# Fitting a helical minibinder to a response regulator receiver

The chemical problem at this site was one of mixed character. Nonpolar side chains and exposed loop backbone lay among acidic and basic residues, so a binder had to cover a greasy surface without leaving polar groups stranded away from water. The target was a response regulator receiver from Pleurocapsales, possibly one domain of a larger protein.

Target sequence: MVFTRSPLRTELLMLQLARKHILAIEVAKDIREIIKRSLGNTANWQVSSVNSIAEGLALIQTQQPDVILLEADLLARCDRHIWQQLQTTACNRSIPIIFMASRVRAMDRLQFQQLGAAKAIALPFDPQELVEAIVQLLK

Starting minibinder, 67 residues: MSLKEFLEERFGEREKGFPPKAVRAARAAYREVLRRHPNASSEAELERAYKDFIRLYHREALRELER

Here is the predicted structure of the unmutated complex.
């Protein structure tokens, strides 16, 4: 058995981790679609997508996603109380949040961490990059 | 700063780590965003063009997934 084998071993581990549920909070249709296809085709994960933080909060009241992907620009348009409720609920349920942003400098990563991000991904992303980021968080 | 320089500064180094399908999507998006925003020069104009580049890239990436 080859311990260091790269993508094939990673895919087998994802199949062994059971089917995961990813919640995408993203207004851009093409980004929602690439997320759905990338995660469904590569990892066989279930993807729910909504286009507002309020809708995301409503969804996690009744469902238990394993990871939340959030487009960071939505925070600027979101009621602070609603964001705080989502952040608190996700934290209490150990649901990590990945921020997706058009610019991710060191200062931006610090700001995202203070807002509750477990990880940040720069836009645009390669589909494999997204899968790897989620796998790292679910390990 | 020109949009071409802005794109190279913001995205060009990251492209080096992308697989061939993603590089093709990026090149197609690059050509189109330069066509759509020939005179972008202010910071606000450059940021808007970059968000357009992001959308164009993901559209092209979807096309590459279907091949």
């Amino acid at each position: 058995m080859v311990f260091t084998r790269s993508p094939l071993r990673t895919e087998l581990l994802m199949l062994q981790l059971a089917r995961k549920h990813i919640l995408a909070i993203e207004v851009a249709k093409d980004i929602r679609e690439i997320i759905k296809r990338s995660l469904g085709n590569t990892a066989n994960w279930q993807v729910s997508s909504v286009n507002s933080i309020a809708e995301g909060l409503a969804l996690i009241q009744t469902q238990q996603p394993d990871v939340i992907l959030l487009e960071a620009d939505l925070l600027a348009r979101c009621d602070r109380h609603i964001w705080q409720q989502l952040q608190t609920t996700a934290c209490n349920r150990s649901i990590p949040i990945i921020f997706m942003a058009s610019r991710v400098r060191a200062m931006d990563r610090l700001q995202f961490q203070q807002l509750g991000a477990a990880k940040a991904i720069a836009l645009p992303f390669d589909p494999q990059e997204l899968v790897e980021a989620i796998v790292q968080l679910l390990k | 700063m020109s949009l071409k320089e802005f794109l190279e500064e913001r995205f060009g180094e990251r492209e080096k780590g992308f697989p061939p399908k993603a590089v093709r999507a990026a090149r197609a998006a690059y050509r189109e965003v330069l066509r759509r925003h020939p005179n972008a020069s202010s910071e606000a104009e450059l940021e808007r063009a970059y968000k357009d580049f992001i959308r164009l890239y993901h559209r092209e990436a979807l096309r590459e997934l279907e091949r």

None of these binders was made or assayed, and every structure and binding effect is a prediction. At each step, a script mutated the best design so far, the incumbent, and the variant was compared with it.

## 1. A61L

Ala61, on the binder's third helix, only grazed the target's Ile34. Changing it to leucine made the design more likely to bind, by the model, and this variant became the incumbent.

Leu61 packed against both Ile34 and Pro127 of the target, although the binder's Leu65 lost its own contact with Ile34. The longer nonpolar side chain probably filled space that a methyl group had left open.

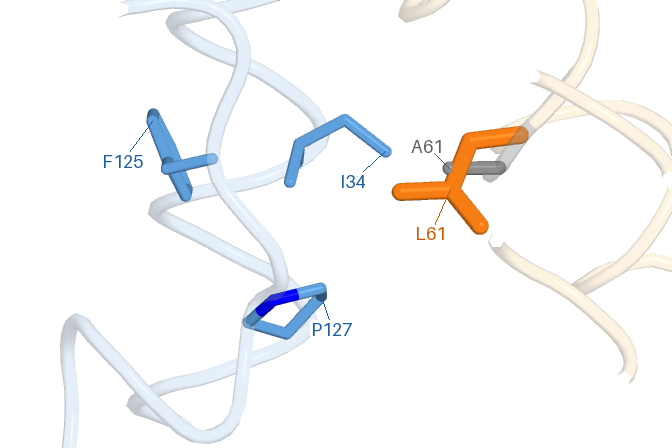
A61L beside the target's Ile34, Phe125 and Pro127, with the old side chain gray, the new one orange and target residues blue. Only one of the repeated predictions is pictured each time, with dashes for its possible hydrogen bonds; the text goes by what most predictions agree on, which may be fewer bonds.

## 2. R10M and R59L

The binder's Arg10, in helix 1, hydrogen-bonded to the backbone of target Ser102 and lay against target Arg103. Arg59, in helix 3, formed a salt bridge with target Asp30. The double mutant came out far behind in the prediction and was dropped.

Met10 still touched Arg103 and Leu59 touched Asp30, but both polar interactions were gone, as was the contact between binder Leu62 and Asp30. Putting hydrocarbon against polar partners was a plausible cost, though the two mutations could not be separated.

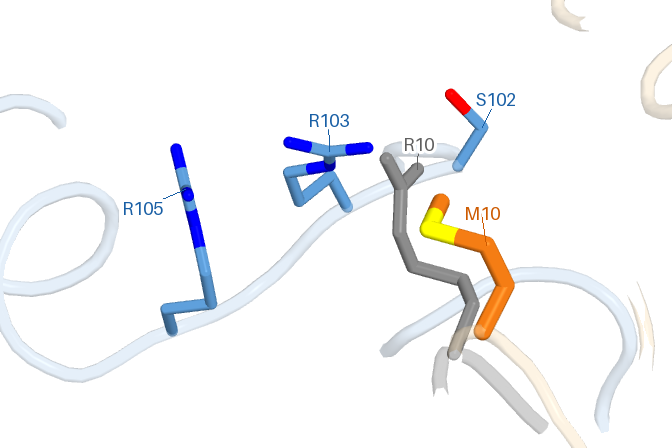
R10M with the target's Ser102, Arg103 and Arg105.

## 3. P19G

Pro19 sat in the loop after the binder's first helix, resting on target Asp126. With glycine there, the design came out ahead in the prediction and took over as incumbent.

Gly19 itself hardly reached Asp126, but binder Ala22 now packed against that residue, and Leu65 regained target Ile34. Removing proline frees the backbone and exposes an amide NH, which may have let the loop settle more comfortably beside the aspartate.

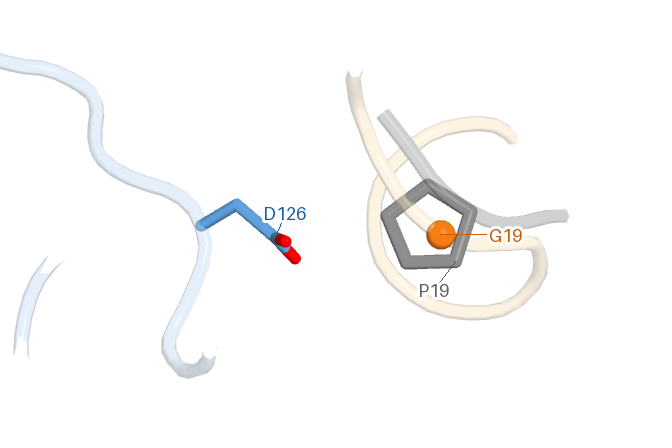
P19G next to the target's Asp126.

## 4. Y50I and I54A

These residues lay a turn apart on binder helix 3. Tyr50 packed on target Ser102 and hydrogen-bonded to the backbone of target Leu123, while Ile54 touched both. By the model, the variant was far less likely to bind, and the incumbent stayed.

No reliable bound arrangement emerged, so there were no new contacts to read. Shrinking two neighboring side chains and removing a hydroxyl probably took too much support from one patch.

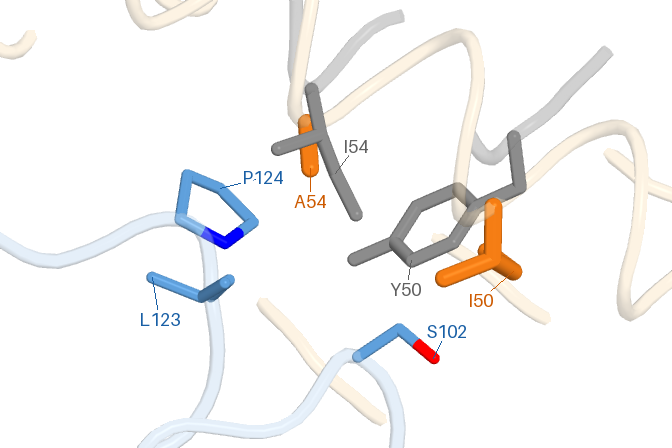
Y50I and I54A with the target's Ser102, Leu123 and Pro124.

## 5. R55Y

Arg55, on binder helix 3, had no consistent contact with the target. Tyrosine in its place came out about level in the prediction and was not kept.

Tyr55 found no steady partner either, which likely explained the indifference. Elsewhere, target Asp126 gained a hydrogen bond from the backbone of binder Gly19 and lost its contact with Ala22.

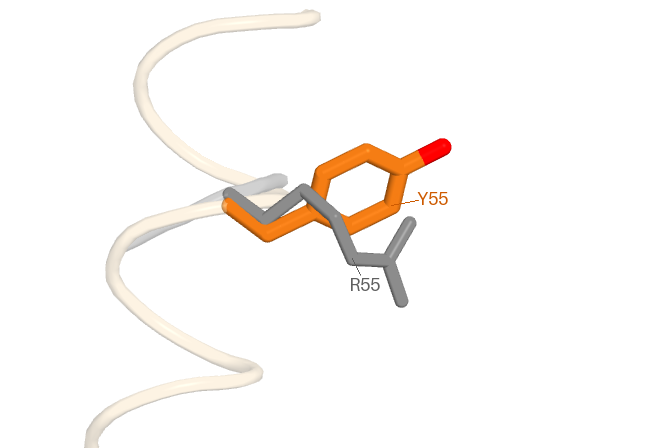
R55Y, with no target residue near enough to be drawn.

## 6. F53A

Phe53 of binder helix 3 packed against the target's Pro124. Cutting it back to alanine left the design far less likely to bind, by the model, so phenylalanine was retained.

Ala53 made no lasting target contact, and binder His58 exchanged target Phe125 for Leu123. Aromatic faces pack well against proline rings, and losing that cover probably hurt. The phenylalanine may also have braced the binder's own helices.

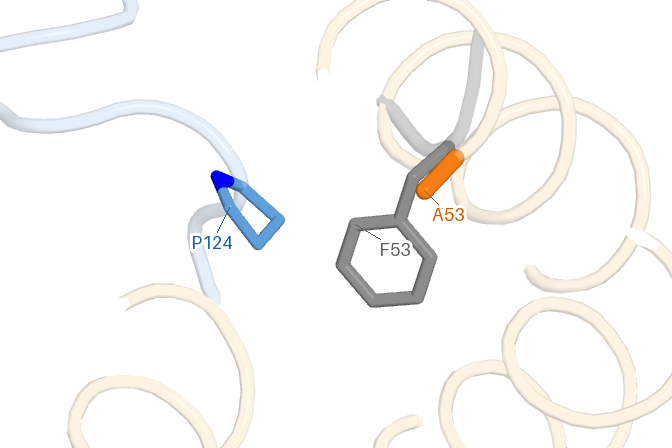
F53A beside the target's Pro124.

## 7. E47T and R59H

On binder helix 3, Glu47 formed a salt bridge with target Arg103, while Arg59 by now only brushed target Asp30. This pair of mutations came out behind in the prediction and was discarded.

Thr47 had no steady partner, and His59 remained marginal. Binder Arg14 also lost its salt bridge to target Glu129, and target Pro124 traded contact with binder His58 for Ile54. The two missing charge pairs might have explained the decline, but neither mutation was tried alone.

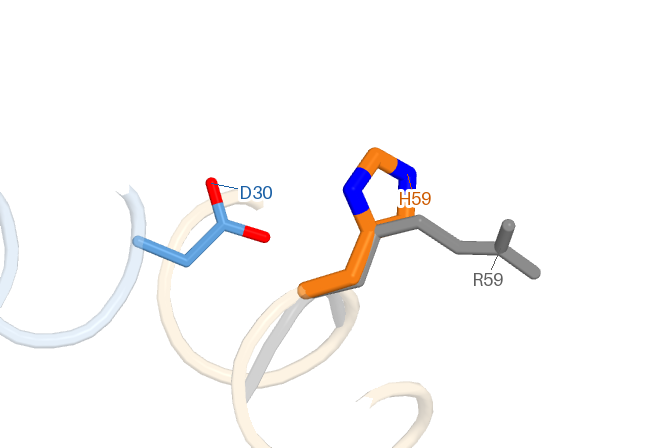
R59H near the target's Asp30.

## 8. Y50M and L62M

Binder Tyr50 held target Ser102 and the Leu123 backbone. Farther along helix 3, Leu62 lay across target Asp30, Glu33 and Ile34. With methionine at both positions, the design fell far behind in the prediction and was rejected.

Met62 still packed on Glu33 and Ile34 and reached target Arg37, but Met50 merely skimmed Leu123 and Pro124. The salt bridge from binder Lys51 to target Asp73 also disappeared. Losing the tyrosine's ring and hydrogen bond seemed the likelier cause, as in step 4, although both steps included a second mutation.

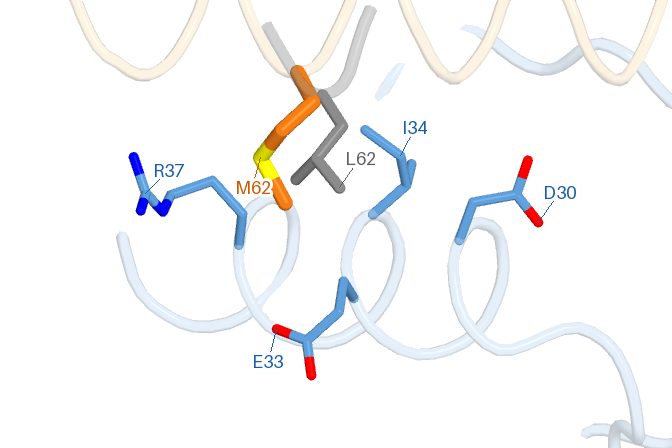
L62M among the target's Asp30, Glu33, Ile34 and Arg37.

## 9. F18L and L62K

Phe18, in the binder's loop, packed against target Phe125 and Asp126, and binder Leu62 covered target Asp30, Glu33 and Ile34. The model made this variant much less likely to bind, and it was set aside.

Leu18 kept Asp126 but lost Phe125. Lys62 retained the leucine's partners and added salt bridges to Asp30 and Glu33. Those bridges did not rescue the design, perhaps because exposed charge pairs gain little once the cost of shedding water is paid.

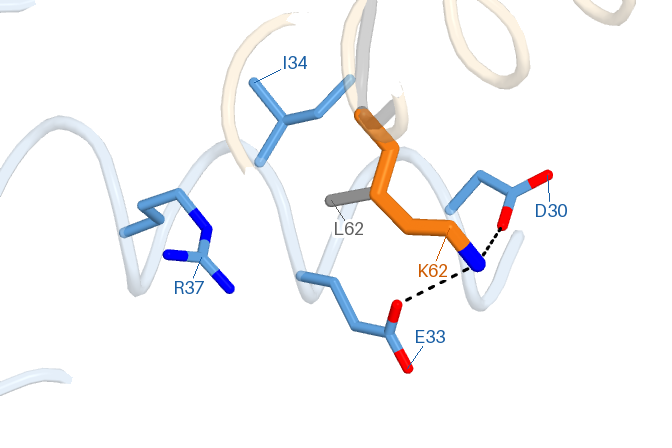
L62K with the target's Asp30, Glu33, Ile34 and Arg37.

## 10. F18L

Here the binder's Phe18, lying against target Phe125 and Asp126, was changed on its own. The variant came out behind in the prediction, leaving the incumbent in place.

Leu18 again touched only Asp126, and binder Tyr57 lost its packing on Phe125 too. Leucine apparently could not stand in for a broad aromatic ring. The setback was smaller than in step 9, suggesting that L62K had carried a cost of its own.

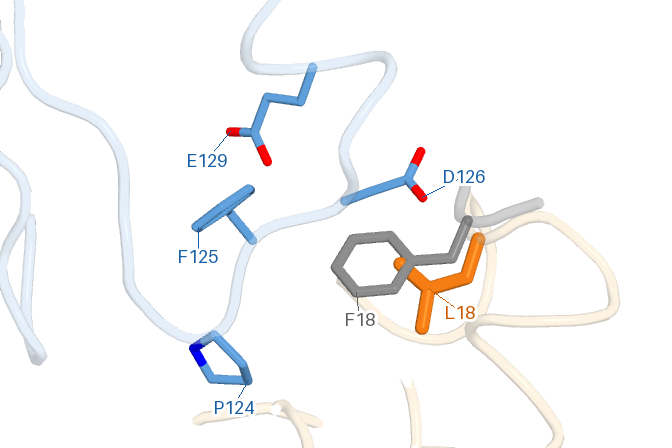
F18L beside the target's Pro124, Phe125, Asp126 and Glu129.

## 11. Y30K and H58V

Tyr30, on binder helix 2, had no regular target contact. His58, on helix 3, lay against the target's Ile31, Ile34, Pro124 and Phe125. Together the mutations made the design more likely to bind, by the model, and both entered the incumbent.

Binder Lys30 stayed out of the interface. Val58 packed on target Asp30, Ile31 and Ile34, giving up Pro124 and Phe125, while binder Arg55 gained a salt bridge to Asp30. A nonpolar residue may have suited the two isoleucines better than a polar imidazole did, but an indirect contribution from Y30K remained possible.

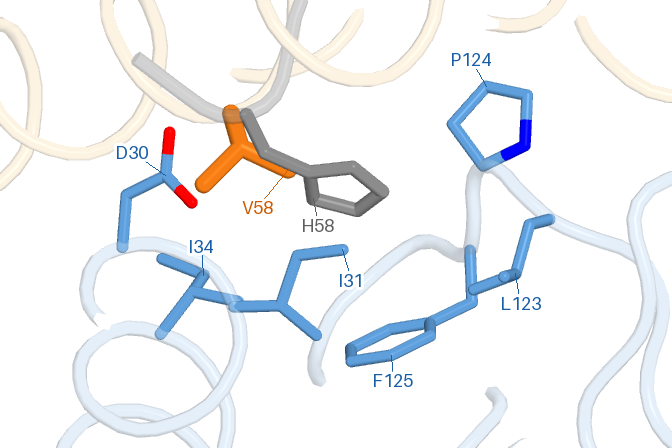
H58V with the target's Asp30, Ile31, Ile34, Leu123, Pro124 and Phe125.

## 12. R55Y and V58F

Binder Arg55 now touched target Ile31 and paired with Asp30, while Val58 packed on Asp30, Ile31 and Ile34. The double mutant came out ahead in the prediction and became the incumbent.

Tyr55 gave up the salt bridge and lay against target Ala28 and Ile31. Phe58 spanned target Ile31, Ile34, Leu123, Pro124 and Phe125. It seemed to combine the reach of histidine with the nonpolar character of valine, though this step alone could not apportion the credit.

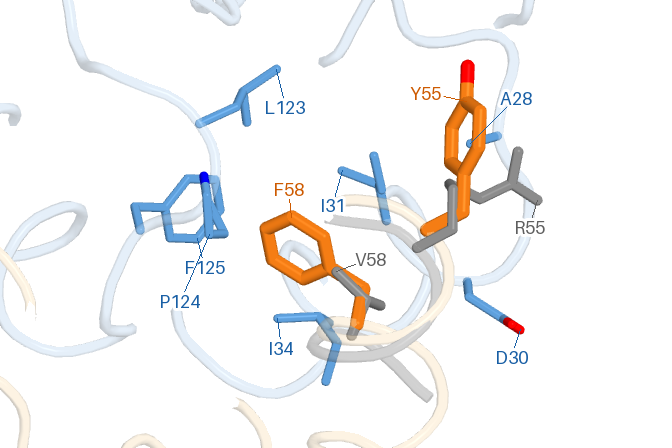
R55Y and V58F against the target's Ala28, Ile31, Ile34, Leu123, Pro124 and Phe125.

## 13. F18I and E66H

The binder's Phe18 rested on target Phe125 and Asp126, and Glu66, at the end of helix 3, formed a salt bridge with target Arg37. By the model, this variant was less likely to bind, and it went no further.

Ile18 lost Phe125, just as leucine had. His66 offered Arg37 a hydrogen bond in place of the charge pair, and binder Leu62 slipped off that arginine. Either mutation could have contributed.

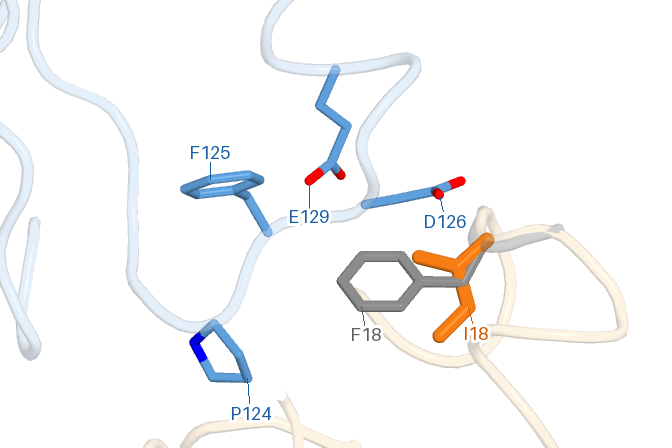
F18I near the target's Pro124, Phe125, Asp126 and Glu129.

## 14. A22G

Ala22, early in binder helix 2, was only just in contact with target Asp126. Glycine left the design about as likely to bind, by the model, and the incumbent stood.

Gly22 was similarly peripheral, so the methyl group had probably contributed little to the interface.

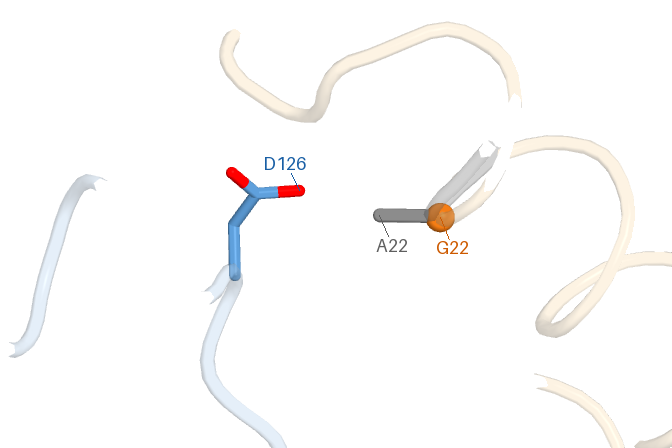
A22G near the target's Asp126.

## 15. F18K

This step replaced binder Phe18, still packed on target Phe125 and Asp126, with lysine. The design came out far behind in the prediction and was abandoned.

Lys18 formed salt bridges with target Asp126 and Glu129 but lost Phe125. Binder Tyr57 also lost both its packing and its hydrogen bond to Phe125. All three replacements at position 18 had surrendered that target ring, suggesting that aromatic packing mattered more here than complementary charge.

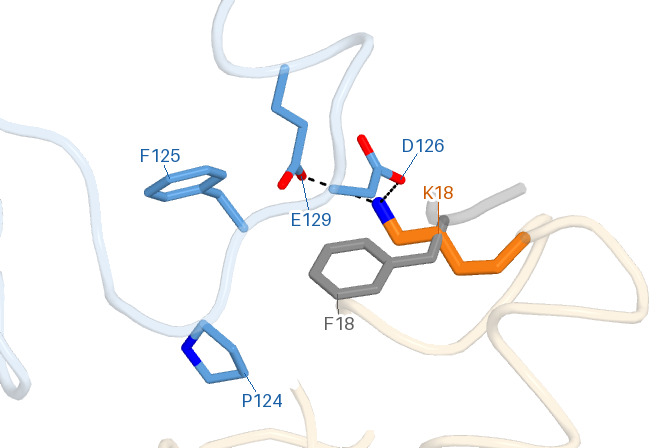
F18K with the target's Pro124, Phe125, Asp126 and Glu129.

## 16. G19F and K51R

The backbone of binder Gly19 hydrogen-bonded to target Asp126, and Lys51 on helix 3 paired with target Asp73. The variant finished roughly even in the prediction and was not adopted.

Phe19 preserved the backbone bond and added packing on target Pro127, while Arg51 bridged both Glu71 and Asp73 of the target. Binder Arg14 lost contact with target Ala122. The extra contacts brought no clear benefit, and the result hinted that step 3 had owed more to removing proline than to glycine's small size.

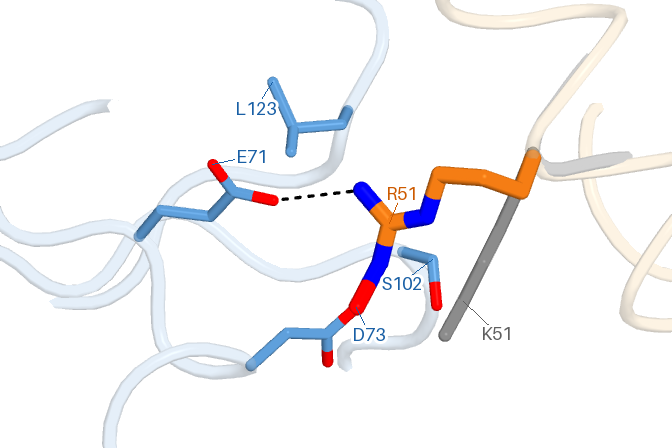
K51R with the target's Glu71, Asp73, Ser102 and Leu123.

## 17. E47K and Y57D

On binder helix 3, Glu47 now scarcely reached target Arg103. Tyr57 packed on target Pro124 and Phe125 and hydrogen-bonded to the Phe125 backbone. The mutant was far less likely to bind, by the model, and was dropped.

Lys47 had no stable contact, Asp57 kept only Pro124, and binder Arg10 lost its hydrogen bond to target Ser102. Swapping a large ring for a carboxylate beside nonpolar residues was probably costly, though a positive charge near Arg103 may have added to the damage.

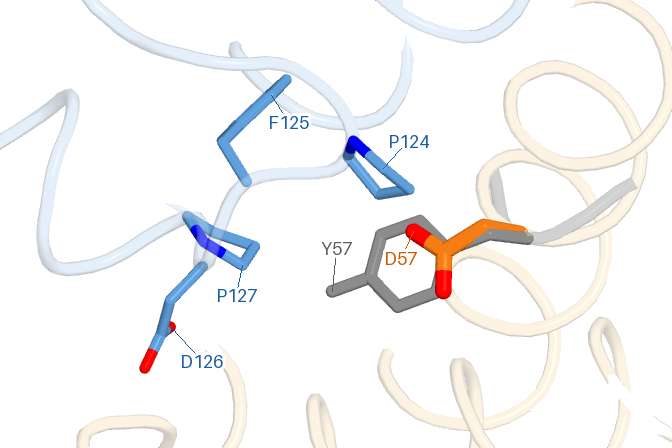
Y57D beside the target's Pro124, Phe125, Asp126 and Pro127.

## 18. Y55R

Binder Tyr55, lying on target Ala28 and Ile31, was returned to arginine. The prediction showed little difference, so the incumbent kept its tyrosine.

Arg55 made no persistent target contact. As in step 5, the choice between these residues hardly mattered, which pointed to V58F as the main source of the gain in step 12.

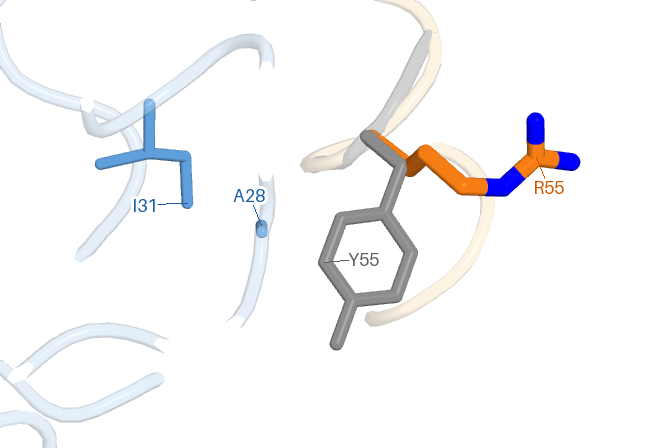
Y55R near the target's Ala28 and Ile31.

## What this target wanted from a binder

The best design was the one from step 12, carrying P19G, Y30K, R55Y, H58F and A61L relative to the start. It came out far ahead of the starting binder in the prediction, with a confidently modelled interface.

Final sequence: MSLKEFLEERFGEREKGFGPKAVRAARAAKREVLRRHPNASSEAELERAYKDFIYLYFRELLRELER

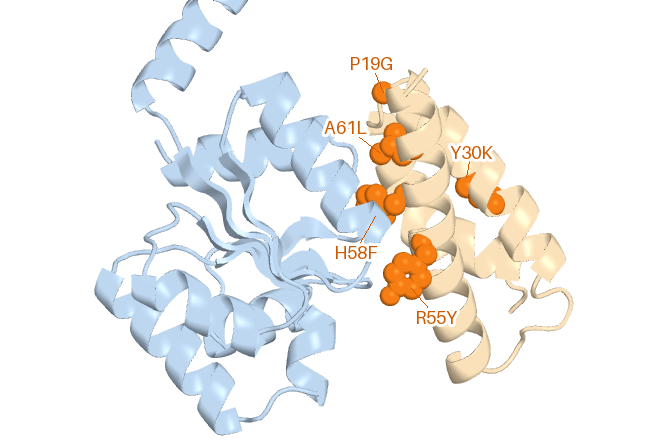
The final complex, with the target pale blue, the binder pale orange and the side chains that differ from the start shown as orange spheres.

The predictions favored aromatic cover over the target's Leu123, Pro124 and Phe125. Binder Phe18 and Phe53 had the clearest support, from single mutations. Tyr50 and Tyr57 combined packing with hydrogen bonds to the target's backbone, and Ile54 packed alongside, although these three were changed only in double mutants.

Toward the target's Ile31 and Ile34, the model preferred substantial nonpolar side chains: phenylalanine at binder position 58, leucine at 61 and probably leucine at 62. It also favored replacing Pro19, leaving a backbone NH available to target Asp126. Binder positions 22 and 55 tolerated the changes tried.

Around that center, the best design retained polar links from binder Arg10 and Arg14 to the target's backbone, from Lys51 to target Asp73 and from Glu66 to target Arg37, though none was tested alone. The moves to avoid, by these predictions, were shrinking the central aromatic residues and trading nonpolar packing for charge, even when new salt bridges formed.